Side-chain swaps in a minibinder against a peroxiredoxin

The target was a thioredoxin-dependent peroxiredoxin.

Target sequence: MLEKGQVAPDFTLLDSDGKEVSLSDHKGQWVVLYFYPRDNTSGCTKEACDFTETLPQFQELGCTVLGVSPDSVKSHKKFQEKHGLKVRLLSDPEREVLKAYGAWGKKKNYGKEYEGVIRSTYIIDPDGKVAWNWKNVRVRTKRKGQEVRHADAVLEKLKELETGWQKS

Starting binder: QEQQELAGLSPAARRFYRRLRRILRQIPRGLSPRELEELARYFLRQARREGIDFEEFDEFQLEDDIYNMYDQ

Folding the sequences together gives this model.
């Protein structure tokens, strides 16, 4: 897991249109980089829809939102079309970027041991450094009896970080 | 190992977790995507019938984990 203040590892991955996307292309912008297990599962769909719904607010703050999974380029395209997703999705089929960000690892649940994507989110600042992270993300949590969407928690943290960035 | 996974769960949640473990041990590898979805939905329905709170049981994590266990 990368820590606050570390330089975020650069990468080049393909988006759903087959276009190359590098982290370094986004220097000067905030980046939300989220890692999810698999297209079309209910949690992953809700997370992508949530980020799609909140995307205008991220854009207003000068932030790009990128989702990463081991699914193929074609799978991402179908996933976006099926659910009307506007969030940009990047294909990491060799799991190299997932591993570099600590978003791939061993799990032990229900008496079984296996490997998989660890749902994670990073905020990367305009200098390309990790500003914040969430490990073992739950797509929905409860606060005072109310559901809280992960994308809203990320947006709230970004607003705080952006405010501090303007003053420095 | 089981004791750590069950720590802090209600009695109903512990019973459900043990049933889930028992059933998953018997399911062979190689399930189709549709079969995996049906399996996850089955367990989600069982948790809801037993009144298990999603704070004790993350349904989205269960679905992800089932795919990870059987789509290897």
């Amino acid at each position: 897991m990368l820590e606050k203040g570390q330089v975020a590892p650069d990468f080049t991955l393909l988006d759903s249109d087959g276009k190359e996307v590098s982290l370094s292309d986004h220097k000067g912008q905030w980046v939300v980089l989220y890692f999810y297990p698999r297209d079309n599962t209910s949690g992953c769909t809700k997370e992508a829809c949530d980020f799609t719904e909140t995307l205008p607010q991220f854009q207003e703050l000068g932030c790009t939102v990128l989702g990463v999974s081991p699914d193929s380029v074609k799978s991402h395209k179908k996933f976006q079309e099926k659910h009307g997703l506007k969030v940009r999705l990047l294909s990491d089929p060799e799991r190299e970027v997932l591993k570099a960000y600590g978003a791939w690892g061993k799990k032990k649940n229900y008496g079984k041991e296996y490997e998989g994507v660890i749902r994670s989110t990073y905020i990367i600042d305009p200098d390309g450094k990790v500003a914040w992270n969430w490990k073992n993300v739950r797509v929905r949590t409860k606060r005072k009896g109310q559901e809280v969407r992960h994308a809203d928690a990320v947006l709230e943290k970004l607003k705080e970080l952006e405010t501090g960035w303007q003053k420095s | 190992q089981e004791q750590q996974e069950l720590a802090g769960l209600s009695p109903a949640a512990r019973r459900f977790y043990r049933r889930l473990r028992r059933i998953l041990r018997q399911i062979p590898r190689g399930l189709s995507p549709r079969e995996l979805e049906e399996l996850a939905r089955y367990f989600l329905r069982q948790a809801r019938r037993e009144g298990i709170d999603f704070e004790e049981f993350d349904e989205f994590q269960l679905e992800d984990d089932i795919y990870n266990m059987y789509d290897q």

All structures, and all verdicts on whether a swap strengthened, weakened or preserved binding, came from computation rather than measurement.

The first step changed binder Phe60 to Asp and Asn68 to Ile, and predicted affinity decreased sharply. Phe60 had rested against target Ser42, Gly43, Lys46 and Val139, and Asn68 against target Tyr114. The variant could not be placed reliably. A small carboxylate is plausibly a poor substitute for a packed ring, though either swap could have contributed.

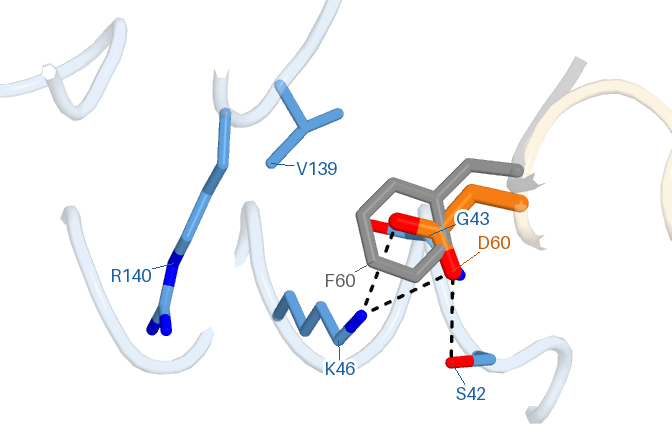
Phe60 to Asp, with the old side chain gray, the new one orange, and target Ser42, Gly43, Lys46, Val139 and Arg140 blue. Throughout, dashed lines are the polar contacts of just the one model drawn; the text goes by what most predictions agree on, which may be fewer bonds.

Changing Tyr17 to Phe, Asp58 to Glu, Phe60 to Asp and Asp65 to Asn was predicted to be very damaging, and left no dependable pose. Besides removing the Phe60 ring, this neutralized Asp65, which had formed a salt bridge with target Lys107.

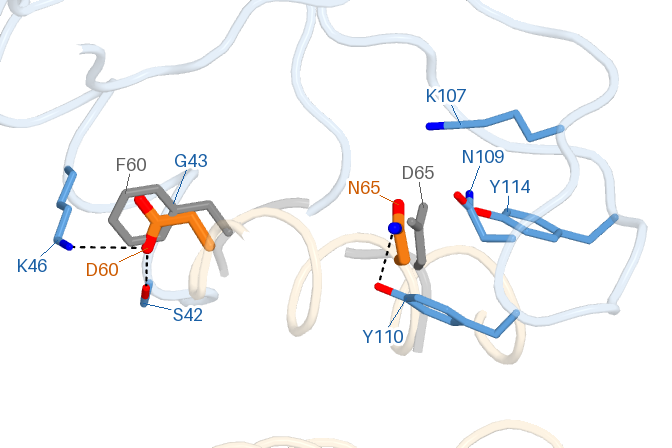
Phe60 to Asp and Asp65 to Asn, near target Ser42, Lys46, Lys107, Tyr110 and Tyr114.

With Glu5 to Arg and Asn68 to Phe, the design was predicted to bind worse. Glu5 had hydrogen-bonded to the backbone of target Tyr110, and arginine cannot replace a carboxylate as an acceptor. Phenylalanine may also have crowded target Tyr114, but the binder's placement was uncertain.

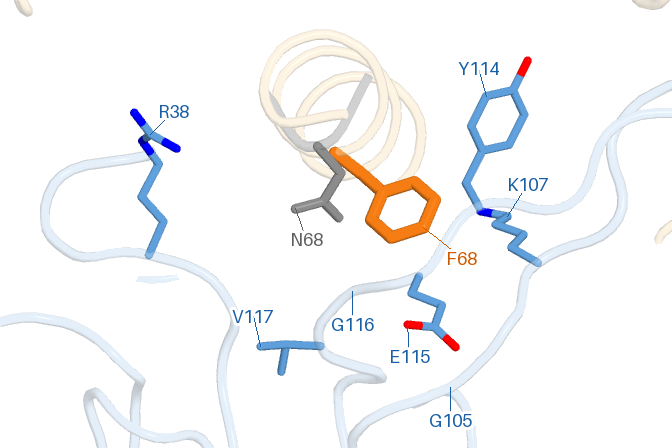
Asn68 to Phe, near target Arg38, Lys107 and Tyr114.

The next step, Leu20 to Tyr, Asp58 to Glu, Phe60 to Met and Gln72 to Met, was expected to hurt greatly. Leu20 had touched target Tyr110, and Gln72 had hydrogen-bonded to the backbone of target Glu115. No trustworthy complex emerged, so keeping position 60 hydrophobic was not enough in this combination.

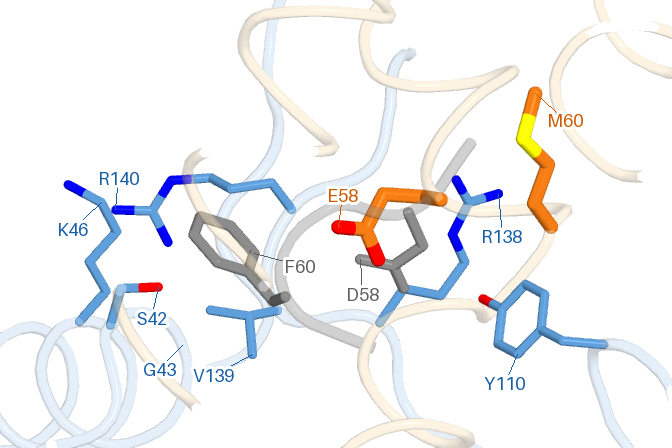
Phe60 to Met and Asp58 to Glu, laid onto the parent's pose near target Ser42, Lys46 and Arg138.

Predicted affinity decreased with Glu5 to Asp, Arg21 to Gln, Tyr67 to Thr and Met69 to Gln. Tyr67 had lain against target Arg38 and Thr41, and Met69 among target Tyr110, Lys112 and Tyr114. Smaller or more polar replacements may have covered these surfaces poorly, although the pose was too uncertain to tell.

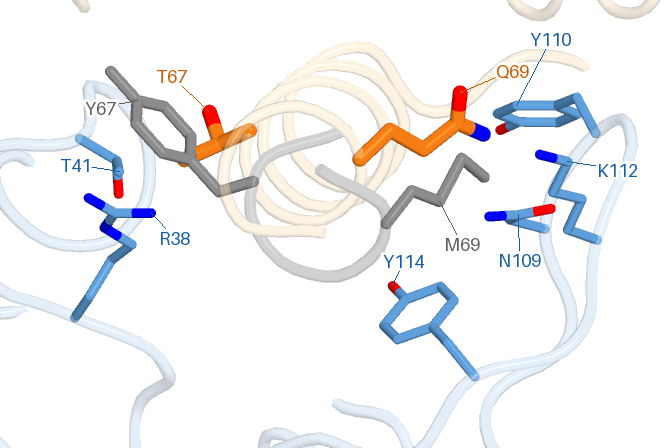
Met69 to Gln and Tyr67 to Thr, near target Arg38, Thr41, Tyr110 and Tyr114.

Asp58 to Lys with Tyr67 to Arg was predicted to be damaging. Position 58 traded its salt bridge with target Arg138 for one with target Glu147, while Arg67 brought a positive charge close to target Arg38, probably causing repulsion. The binder shifted, meeting target Tyr110 with its third helix instead of its second.

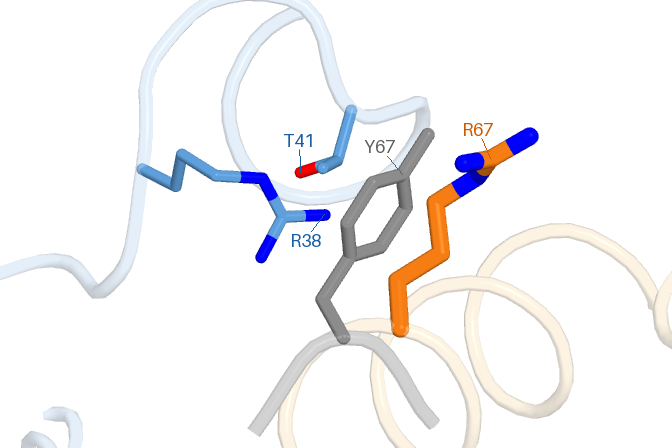
Tyr67 to Arg, beside target Arg38 and Thr41.

Asp53 to Phe was predicted to be tolerated, with no clear gain, and was not kept. This loop residue had only grazed target Lys142, and the ring found no lasting partner.

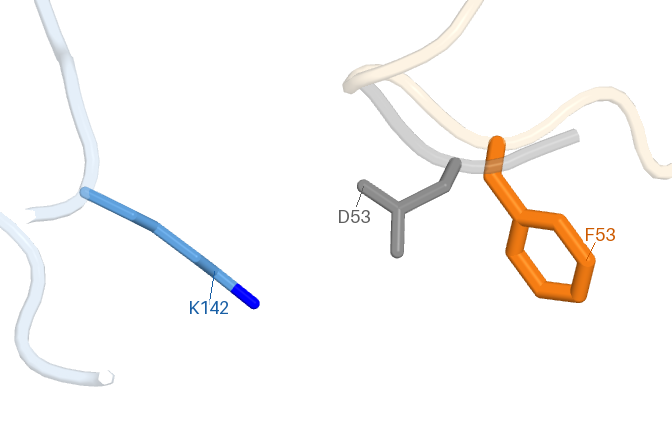
Asp53 to Phe, near target Lys142.

A variant combining Tyr17 to Leu, Glu55 to Asp, Phe60 to Asp and Asn68 to Arg was predicted to bind far worse, and lacked a reliable pose. Tyr17 had contacted target Tyr110, and Glu55 target Lys142. Loss of Phe60 again accompanied a large setback, though amid other swaps.

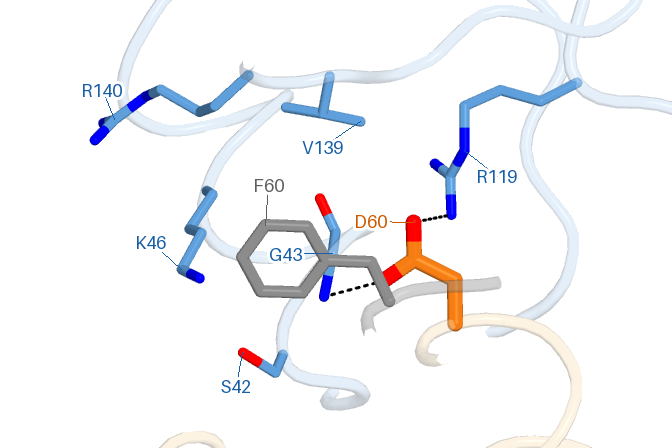
Phe60 to Asp, near target Ser42, Gly43, Lys46 and Arg119.

Phe54 to Glu, Glu63 to Leu, Met69 to Leu and Gln72 to Tyr were together expected to hurt severely. In the parent, Glu63 hydrogen-bonded to both the backbone and side chain of target Ser42, which a leucine side chain cannot do. Phe54 had lain against target Glu147, an unpromising neighbor for another acid. The new contacts could not be established.

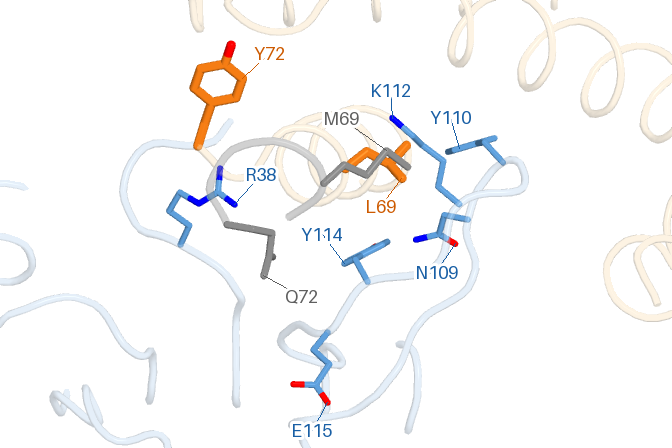
Met69 to Leu and Gln72 to Tyr, near target Tyr110, Lys112, Tyr114 and Glu115.

Tyr17 to Arg with Glu63 to Asp lowered predicted affinity. Arg17 still touched target Tyr110, and Asp63 kept the hydrogen bonds to target Ser42 but no longer lay against Thr41. The shorter reach may have mattered, as may binder Asp65 losing contact with target Tyr110.

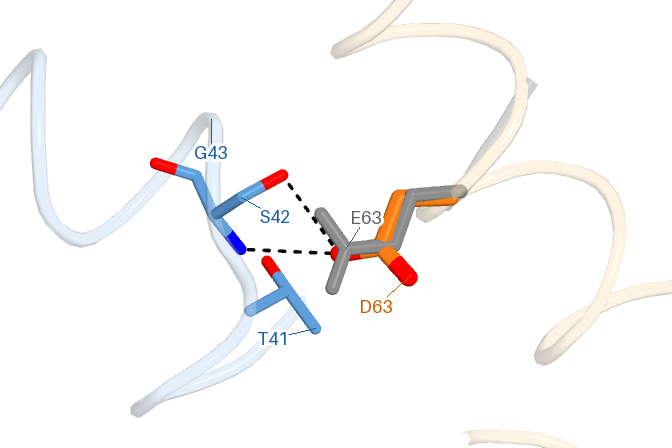
Glu63 to Asp, beside target Thr41, Ser42 and Gly43.

The swaps Gln1 to Trp, Arg25 to Trp, Asp58 to Trp and Asp71 to Lys were predicted to be damaging. The salt bridges from Asp58 to target Arg138 and from Asp71 to target Arg38 disappeared, and the binder sat differently. The tryptophans offered little in return, with only Trp58 brushing target Ser42.

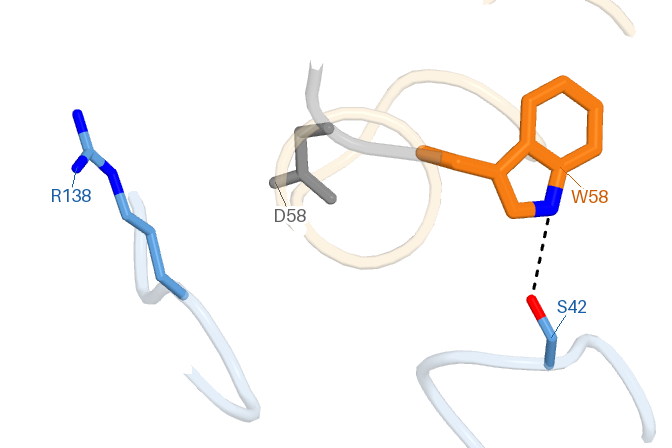
Asp58 to Trp, near target Ser42 and Arg138.

With Asn68 to Asp and Met69 to Ile, predicted affinity increased, and this variant replaced the starting design as the parent. Asp68, on the fourth helix, stayed against target Tyr114 and added salt bridges to target Arg38 and Lys107, although binder Asp71 lost its own bridge to Arg38. Ile69 kept the methionine's partners. An acid between two basic groups seemed the likelier source of the gain, but the swaps were not tested separately.

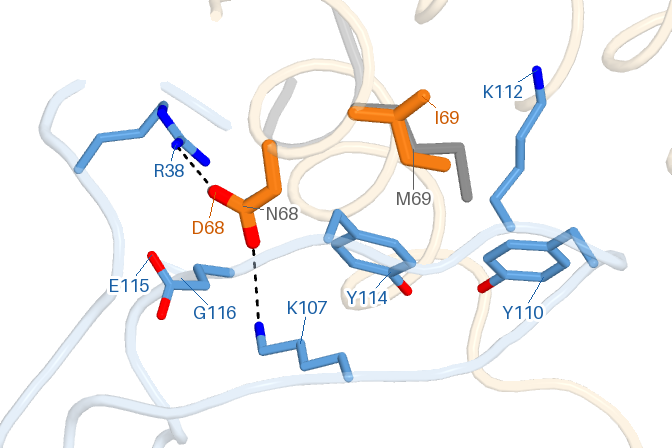
Asn68 to Asp and Met69 to Ile, near target Arg38, Lys107, Tyr110, Lys112 and Tyr114.

Phe54 to Val was predicted to be advantageous and was carried forward. The loop phenylalanine had touched target Arg140, Thr141, Lys142 and Glu147, with a backbone hydrogen bond to target Arg138, whereas valine made no persistent contact. Elsewhere, binder Tyr17 and Leu20 left target Tyr110, and Tyr42 and Phe43 of the binder's third helix took over. The benefit may have come from this rearrangement, since the local contacts did not explain it.

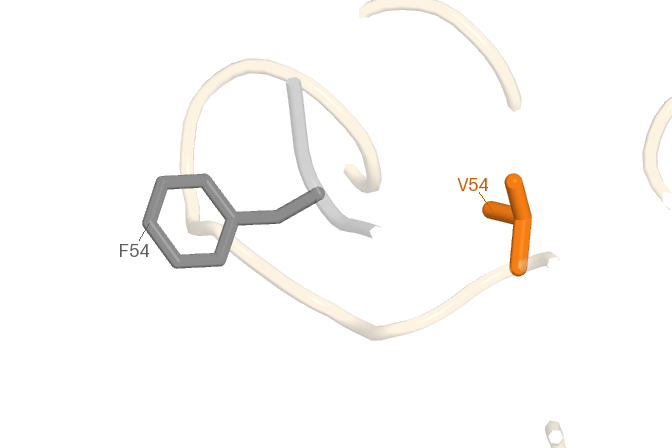
Phe54 to Val, with the old binder laid onto the new pose and no target residue near enough to draw.

Ile27 to Leu, Val54 to Phe, Tyr70 to Phe and Asp71 to Glu were together expected to help, and gave the next parent. Where Asp71 had only skimmed target Arg38, the longer glutamate formed a salt bridge, and binder Gln72 also settled against target Tyr114. Leu27, Phe70 and the restored Phe54 had no stable target contacts, making Glu71 a plausible but unproven cause.

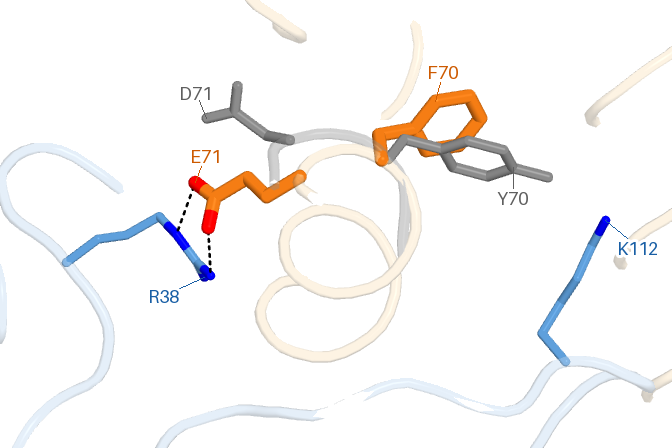
Asp71 to Glu and Tyr70 to Phe, near target Arg38 and Lys112.

After Glu50 to Trp, the design was predicted to bind worse. From the third helix, Glu50 had lain against target Asn109 and Tyr110 and hydrogen-bonded to the backbone of Tyr110 and Gly111. Tryptophan kept none of this, and the binder shifted its second helix back onto target Tyr110, suggesting that the carboxylate had anchored the newer arrangement.

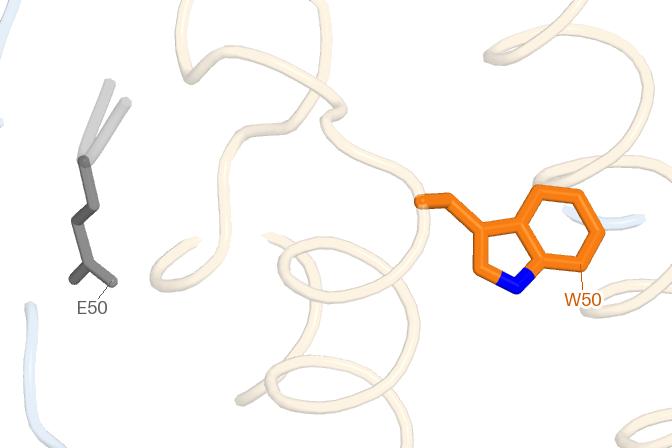
Glu50 to Trp, with the old binder laid onto the new pose and no target residue within drawing range.

Glu56 to Tyr decreased predicted affinity steeply. A hydrogen bond from this loop residue's backbone to target Arg138 vanished, and the binder moved, separating its Arg19 from target Ser42 and its Tyr42 from target Tyr110 and Lys112. Because tyrosine has the same backbone groups, the effect was probably indirect, through loop shape or lost charge.

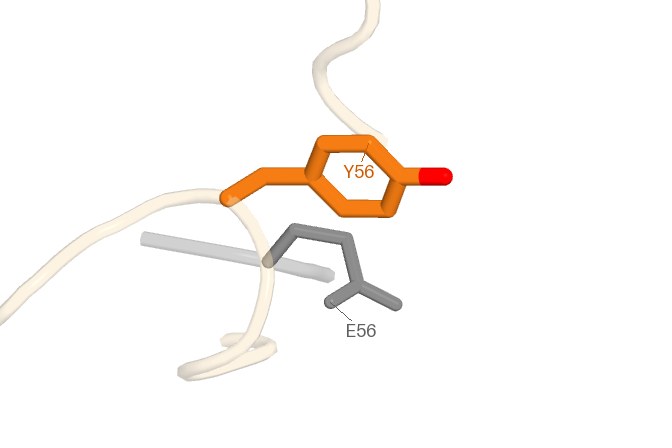
Glu56 to Tyr, with no target residue close enough to show.

Asp58 to Asn left predicted affinity about the same, and the parent was retained. The amide still rested against target Arg138 without the salt bridge, suggesting that this charge was dispensable.

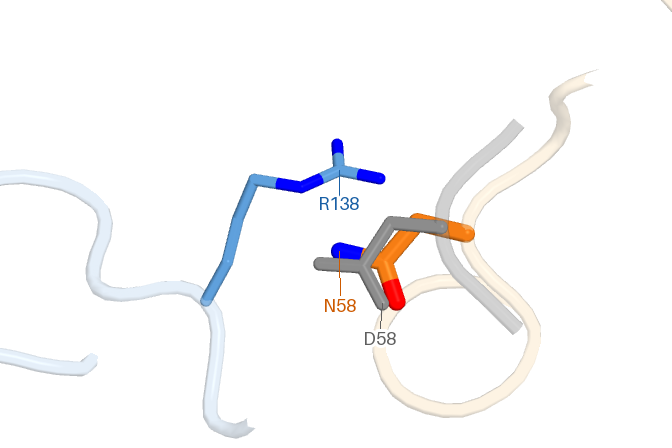
Asp58 to Asn, beside target Arg138.

The best design overall carried Ile27 to Leu, Asn68 to Asp, Met69 to Ile, Tyr70 to Phe and Asp71 to Glu. It was predicted to bind far better than the starting binder, with a confidently modelled interface.

Final binder: QEQQELAGLSPAARRFYRRLRRILRQLPRGLSPRELEELARYFLRQARREGIDFEEFDEFQLEDDIYDIFEQ

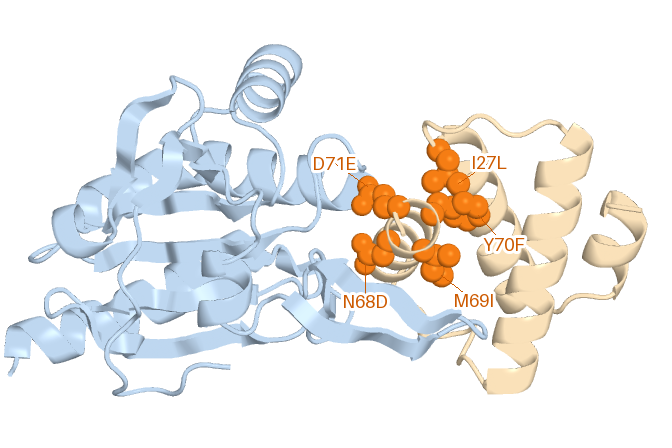
The final complex, with the target pale blue, the binder pale orange and side chains that differ from the start as orange spheres.

The predictions favored an acidic fourth helix, with binder Asp64 facing target Arg119, Asp68 between target Arg38 and Lys107, Glu71 reaching Arg38, and Glu63 long enough to meet both target Thr41 and Ser42. They also favored rings at binder positions 60 and 67 and a hydrophobic residue at 69, beside target Tyr114, although these preferences rested on contacts and combined swaps. Single swaps supported keeping binder Glu50, which held the target backbone at Tyr110 and Gly111, and Glu56 in the nearby binder loop. Target Tyr110 ended up enclosed by the third and fourth helices. Binder position 53 accepted a ring, and 58 a neutral amide. The predictions disfavored bulky aromatics at 50 and 56, and combinations that removed Phe60, shortened or neutralized Glu63, or put positive charge near target Arg38.